Scientist: The target is the putative metal-dependent hydrolase YfiT from Deinococci.

Target sequence: MDPYLARIIALLGKDDPLASLAAMPRRLEELLPQIEPEKPYAPGKWSAREILCHLADTEMALGFRFRQILAQDNPTVQPFDQDAWAARYGGLPMELAYDAFRALRAWNLALLRGLSEGDLARSYYHPEREEWESLHLLVRFLAGHDLNHLGQLEVIASQSARG

Starting minibinder: MLEELVKELLEIGKEKSSDGKEQVRAMVDASAELAEKFGLSAYDGHKAALDAAVEVKESDEFKDQRKEISEVFDEFFDGDKE

The predicted pose of the binder on its target:
């Protein structure tokens, strides 16, 4: 397994990925009022606002990917350049990004909850990782991806409280 | 408590090496096991390691090593390859 993918999935531990995905909008809703939107989690890294924009974009991109995997046998998925996408985040409000994320997450969860074990076993090729991966793995990755960025936002929140 | 976990991770890093990038590696390597000893999750360990690593990365002690430390930092904490 790719080392990056393994690290992200490890954040989920033994938790149910669908339960973790479902909890994320509320965790964000509770956290965001405590955060300065333009504060990065470390100098030179994304601000809270940019992280939220990225979460919305990732949800959109992976939402398409879920549907591609379900509709095509053994597709090659398209990676995206997160930094090139983030170059367009100037002026995008954090609250709008959250609303988009919440709506897309609800839509994607409606799809994911109806999937069979056979659906989850469907495979795709990731050309940058050069690996055949399963839809089940992708769902676990998205849950871990939530937690990775939630950790960044929690660091921002703790630094904001210190002043 | 995450604050205490952060403090212990910083000490583990300092005990392992005087080299900032090796301190970050040591903190990440220790984070899950140490979090478990606190009755906390691997996710809590990850958050504490991130907080500690930010402190190392931004310290005056390692200002001349920031590029090298940032590369190790990105390996563990800047994880978006989708």
């Amino acid at each position: 397994m790719d080392p990056y993918l393994a690290r992200i999935i490890a954040l989920l531990g033994k938790d149910d990925p669908l339960a973790s995905l479902a909890a994320m909008p509320r965790r964000l809703e509770e956290l965001l009022p405590q955060i300065e939107p333009e504060k990065p989690y470390a100098p030179g890294k994304w601000s809270a606002r940019e992280i939220l924009c990225h979460l919305a974009d990732t949800e959109m991109a992976l939402g398409f990917r879920f549907r591609q995997i379900l509709a095509q046998d053994n597709p090659t998925v398209q990676p995206f350049d997160q930094d090139a996408w983030a170059a367009r985040y100037g002026g995008l409000p954090m609250e709008l990004a959250y609303d988009a994320f919440r709506a897309l997450r609800a839509w994607n969860l409606a799809l994911l909850r109806g999937l069979s074990e056979g659906d989850l076993a469907r495979s795709y090729y990731h050309p940058e990782r050069e690996e055949w991966e399963s839809l089940h793995l992708l769902v676990r990755f998205l849950a871990g991806h939530d937690l990775n960025h939630l950790g960044q936002l929690e660091v921002i929140a703790s630094q904001s409280a210190r002043g | 408590m995450l604050e205490e976990l952060v403090k212990e991770l910083l000490e583990i890093g300092k005990e392992k090496s005087s080299d900032g990038k090796e301190q970050v590696r040591a903190m990440v390597d220790a984070s899950a096991e140490l979090a478990e000893k606190f009755g906390l999750s691997a996710y809590d360990g990850h958050k504490a390691a991130l907080d500690a690593a930010v402190e190392v990365k931004e310290s005056d002690e390692f200002k001349d090593q920031r590029k090298e430390i940032s590369e190790v930092f990105d390996e563990f904490f800047d994880g978006d390859k989708e």

All structures and binding outcomes here are computed predictions, not measurements.

How does the binder fare with H46R and E82N?

Colleague: It ranks lower, so the starting design remains our template. H46, in binder helix 3, rests against target L11 and hydrogen-bonds to N148. The binder's terminal E82 forms salt bridges with target R65 and R129 and contacts F80 and F141. The variant cannot be placed reliably, and neither change can be blamed alone.

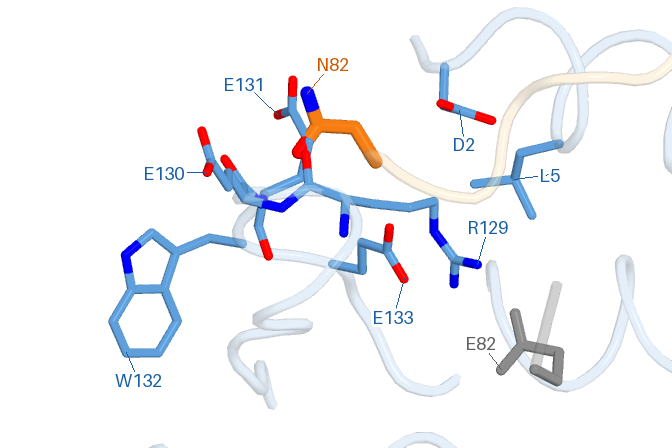
E82N overlaid on the earlier design's pose, old side chain gray and new orange, with target residues including R129, E130 and W132 in blue. These views use one predicted model apiece and draw its polar contacts as dashes; the description keeps to bonds found in a majority of the models.

Scientist: What about Y43T, in helix 3?

Colleague: This ranks below the template. The tyrosine lies against target L147, L150 and G151, hydrogen-bonding to E154 and the G151 backbone. Threonine yields no dependable binding geometry, probably being too short to cover that patch.

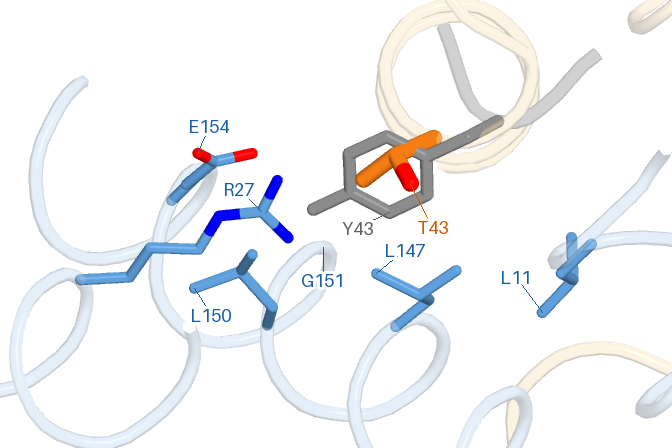
Y43T with target L147, L150, G151 and E154.

Scientist: And D29Y with L50M?

Colleague: The pair ranks lower. Binder D29, in helix 2, has no consistent target contact, whereas L50, in helix 3, nestles against target Y41, Q152 and V155. Flexible methionine may fit less snugly, but the variant's placement is uncertain and the changes are not separated.

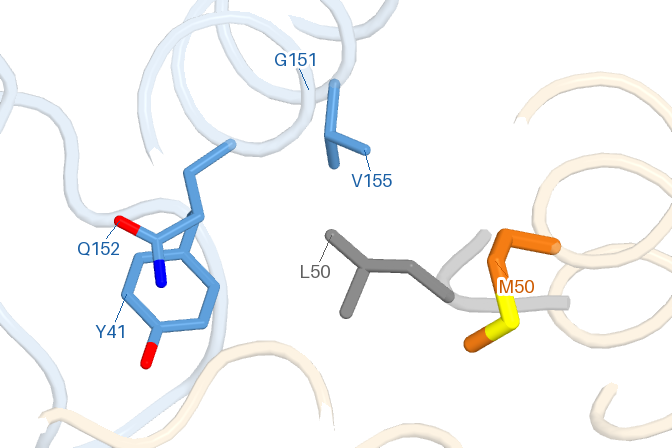
L50M with target Y41, Q152 and V155.

Scientist: How do Y43G and E75H do?

Colleague: They rank lower. Glycine removes the ring covering target L147, L150 and G151, and may loosen the helix. Binder E75, in helix 4, bonds to target R7 through its backbone in the template. No trustworthy complex emerges to distinguish their effects.

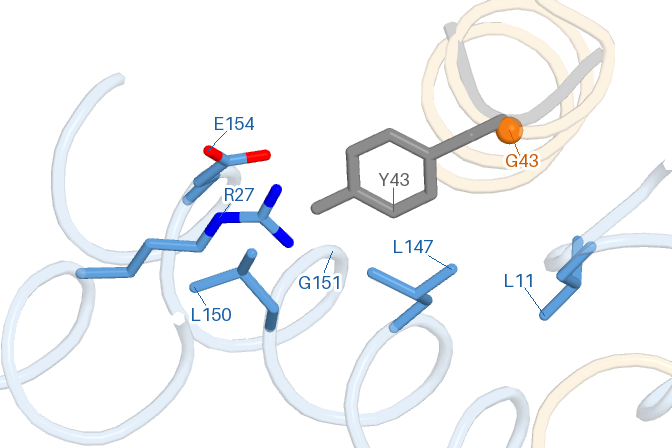
Y43G with target L147, L150, G151 and E154.

Scientist: What does A42K do?

Colleague: It lowers the ranking. This helix 3 alanine only grazes target A10. A long, charged lysine may be hard to accommodate there, though its position cannot be modelled with confidence.

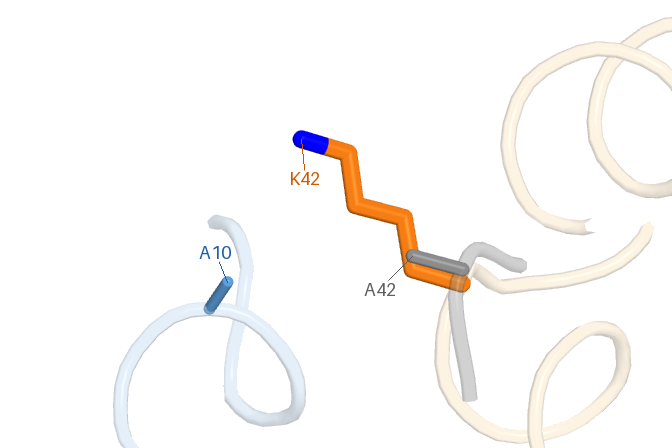
A42K beside target A10.

Scientist: And V54I, further along that helix?

Colleague: The variant ranks higher and becomes the template. Valine only brushes target Y41, A42 and Q159, while isoleucine settles against A42. Its extra carbon plausibly closes a small gap.

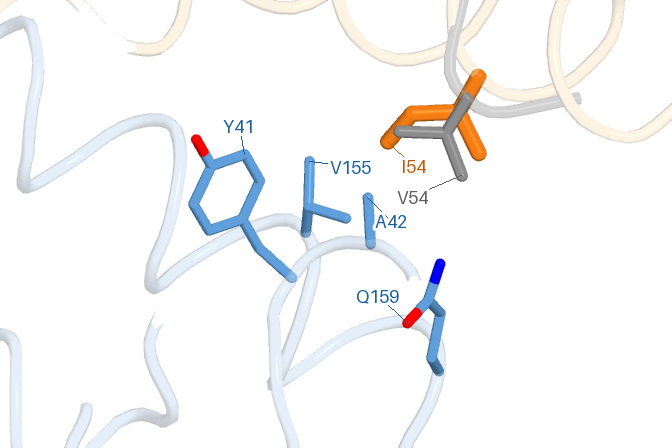
V54I with target Y41, A42 and Q159.

Scientist: What about K81V, in the binder's tail?

Colleague: The ranking is about level, so K81 stays. Valine loses the contacts with target Y4 but keeps the backbone hydrogen bond to R129, suggesting that this position's hold on Y4 matters little.

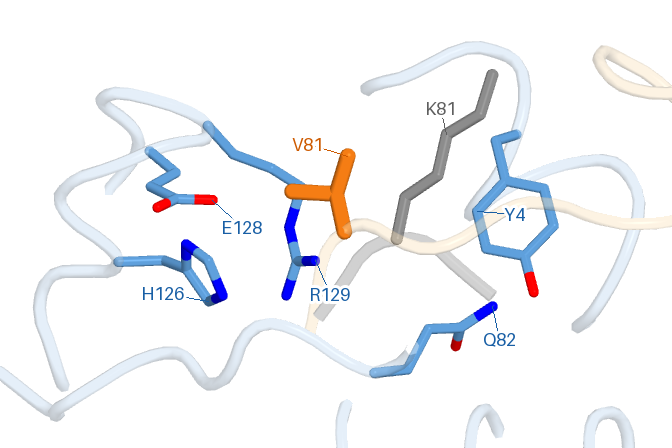
K81V with target Y4 and R129.

Scientist: How about Q23I plus A30G?

Colleague: It ranks much the same, and the template stands. Both positions lie in binder helix 2, without persistent target contact before or after.

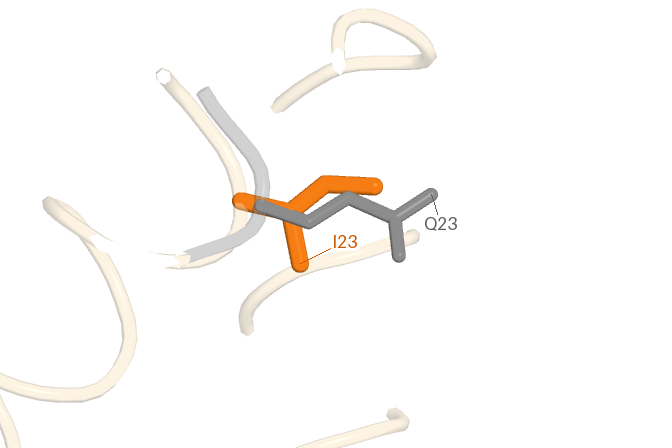
Q23I, with no target residue near enough to draw.

Scientist: What happens with F73M and E82N?

Colleague: Together they rank higher, and both enter the template. In helix 4, F73 leans on target Y41 and K45, which methionine only skims. N82 gives up the salt bridges to target R65 and R129 and the contact with F141. It keeps its packing and backbone pairing with target F80, and gains hydrogen bonds to Q82 and, through its backbone, R65. Elsewhere, binder S70 gains hydrogen bonds to target K45, binder I54 shifts from target A42 to Y41, and binder K81 stops resting against target Y4. E82N also appears in a lower-ranking variant, and neither change earns the credit alone.

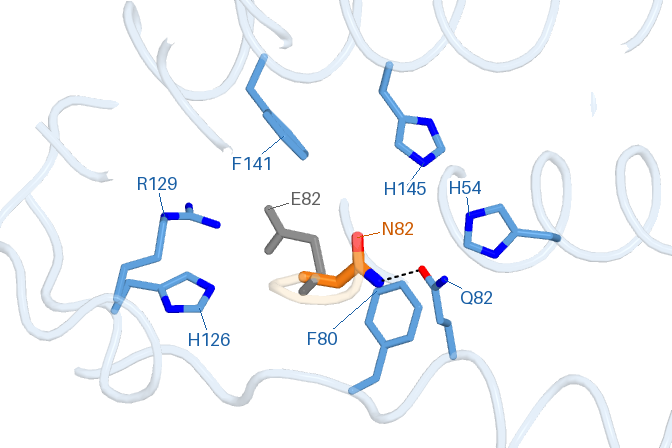
E82N with target F80, Q82, R129 and F141.

Scientist: And S70R, in helix 4?

Colleague: That ranks far lower. Serine hydrogen-bonds to target K45 through both side chain and backbone, while the arginine variant finds no reliable arrangement. A bulky positive group beside lysine is a likely cause.

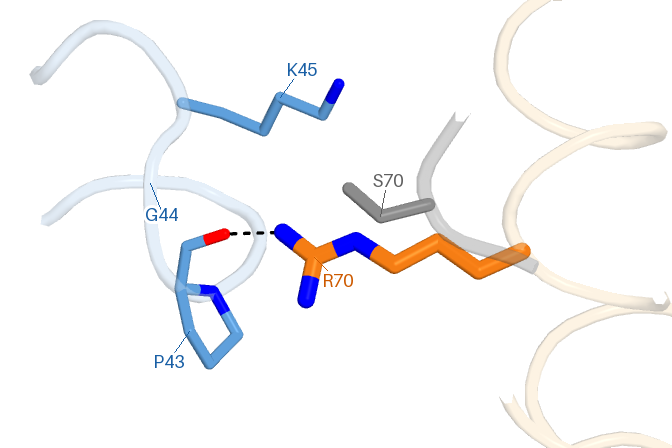
S70R with target P43, G44 and K45.

Scientist: What about G79S, in the tail?

Colleague: The ranking hardly moves, so glycine stays. Its backbone hydrogen bond to target Q82 gives way to faint contact with Y4 and Q82. Binder K81 regains packing against target Y4, perhaps compensating.

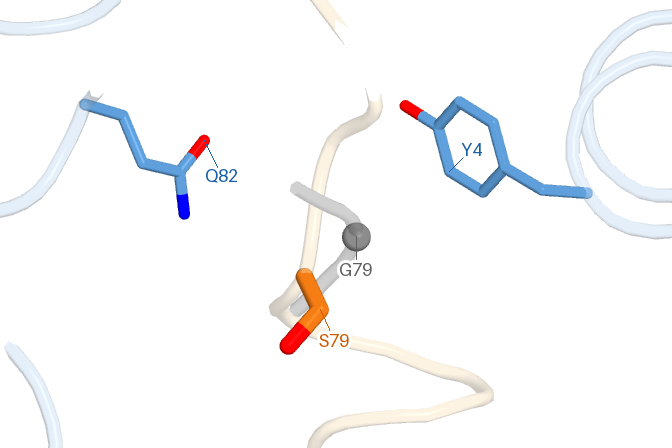
G79S with target Y4 and Q82.

Scientist: How does D74E fare?

Colleague: It ranks far below the template. Either acid at this helix 4 position forms a salt bridge with target K45. Binder E58 loses contact with target P43, and binder K81 gains contact with target Y4. The longer side chain might shift the binder, but these contacts do not readily explain so large a drop.

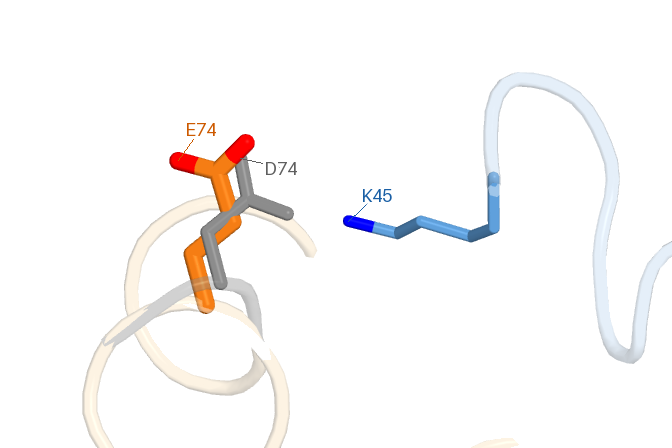
D74E beside target K45.

Scientist: And D51M, in helix 3?

Colleague: This one ranks higher and is carried forward. Aspartate's salt bridge to target R162 is replaced by a glancing contact with V155. Methionine favors helices more than aspartate and may suit that nonpolar neighbor, though the contacts alone leave the gain unexplained.

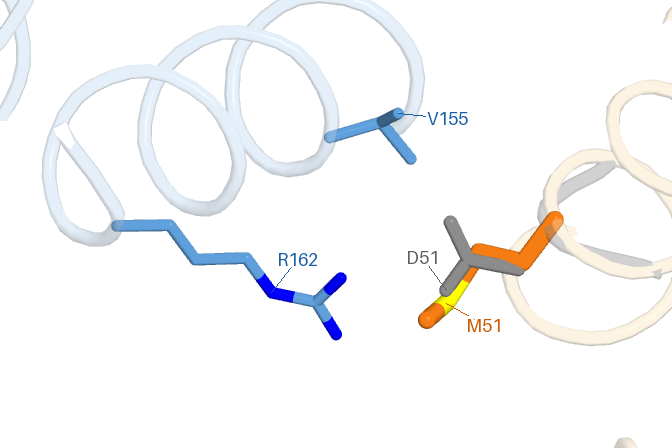
D51M with target V155 and R162.

Scientist: What about K47L, a helical turn earlier?

Colleague: Leucine ranks lower. It lies against target G151 and E154 but cannot replace lysine's salt bridge to E154, which may account for the decline. Binder Y43 also gains packing against target E154, while binder N82 loses its backbone pairing with target F80.

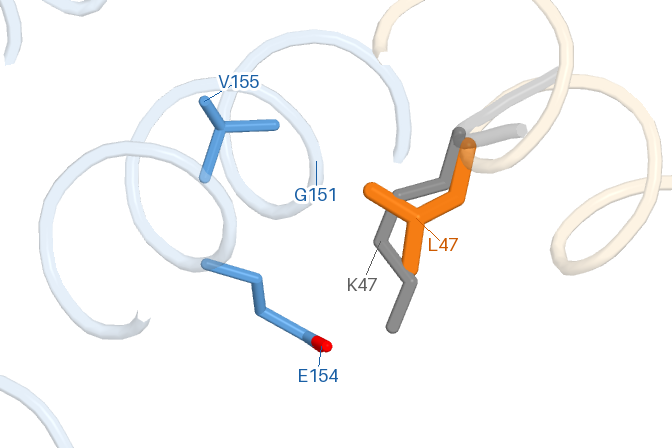
K47L with target G151, E154 and V155.

Scientist: How do L50F and I54Y do together?

Colleague: They rank far lower. In the template, these helix 3 residues share target Y41, with the leucine also meeting Q152 and V155 and the isoleucine A42. Aromatic rings may overcrowd that surface, but the variant has no dependable placement and either change could be responsible.

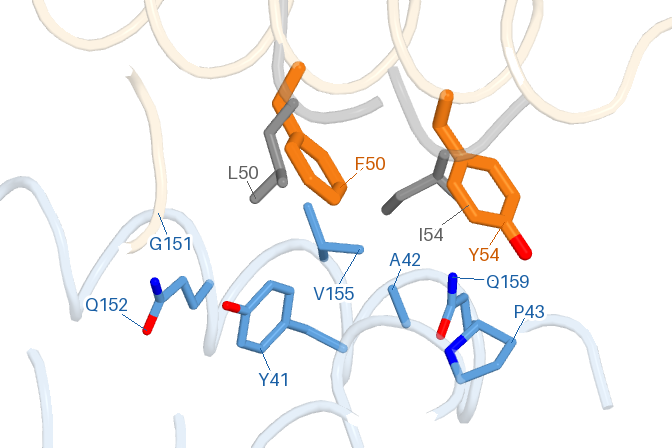
L50F and I54Y with target Y41, A42, Q152 and V155.

Scientist: And S70N with D78Y?

Colleague: The ranking falls sharply. Binder N70 keeps a side-chain hydrogen bond to target K45 but loses the backbone one. In the tail, Y78 trades aspartate's hydrogen bonds to target Y41 and Q152 for packing against W46, Q82 and D83 and a hydrogen bond to D83. The original polar network seems to matter more than the added packing, although neither change is isolated.

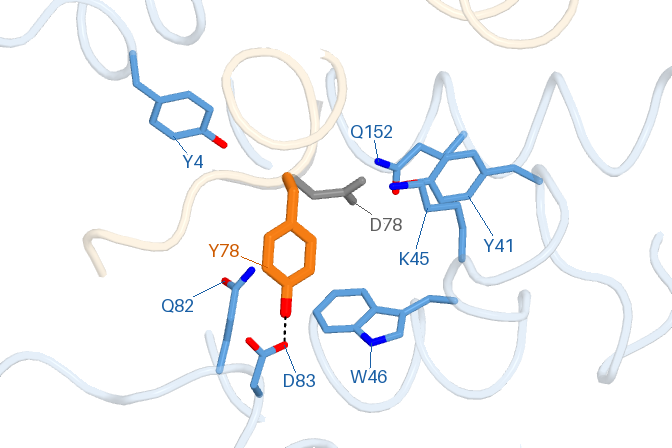
D78Y with target Y41, W46, Q82, D83 and Q152.

Scientist: What does E58W do, in helix 3?

Colleague: It ranks much lower. Glutamate and tryptophan both sit against target P43, so the contacts offer no clear reason. The rigid indole may be too bulky beside that loop.

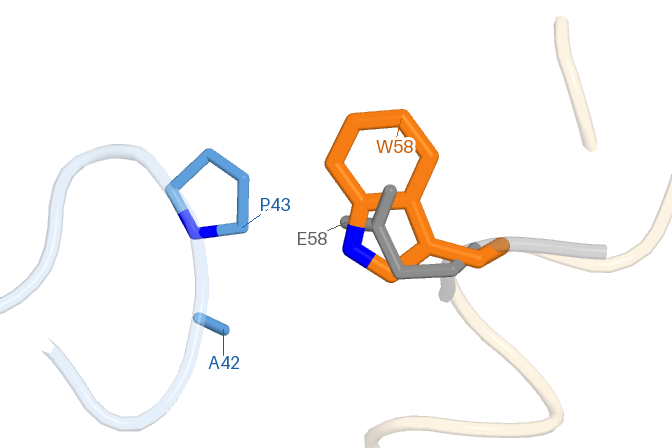
E58W with target A42 and P43.

Scientist: Which design comes out best overall?

Colleague: The template carrying V54I, F73M, E82N and D51M. It ranks far higher than the start, and its interface is predicted with confidence.

Final sequence: MLEELVKELLEIGKEKSSDGKEQVRAMVDASAELAEKFGLSAYDGHKAALMAAIEVKESDEFKDQRKEISEVMDEFFDGDKN

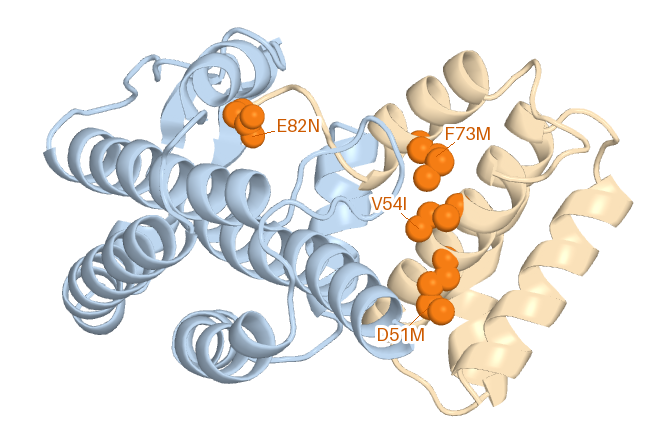
The whole final complex, target pale blue and binder pale orange, with side chains that differ from the start as orange spheres.

Scientist: So what does this target want from a binder?

Colleague: Along binder helix 3, the predictions favor tyrosine at 43 to cover target L147, L150 and G151, and lysine at 47 to pair with target E154. They favor branched aliphatic residues, binder L50 and I54, around target Y41, and methionine over aspartate at 51. Binder H46 keeps its contacts with target L11 and N148, though its contribution is not isolated.

In helix 4 and the tail, the predicted preference is for short polar side chains: binder S70 and D74 facing target K45, and binder D78 reaching target Y41 and Q152. Binder N82, whose backbone pairs with target F80, is favored in combination with M73.

The predictions argue against shrinking binder position 43, removing the charge at 47, lengthening the acid at 74, putting long positive side chains at 42 or 70, or placing large aromatics at 58 or at 50 and 54 together. Positions 23, 30, 79 and 81 appear to tolerate the changes tried.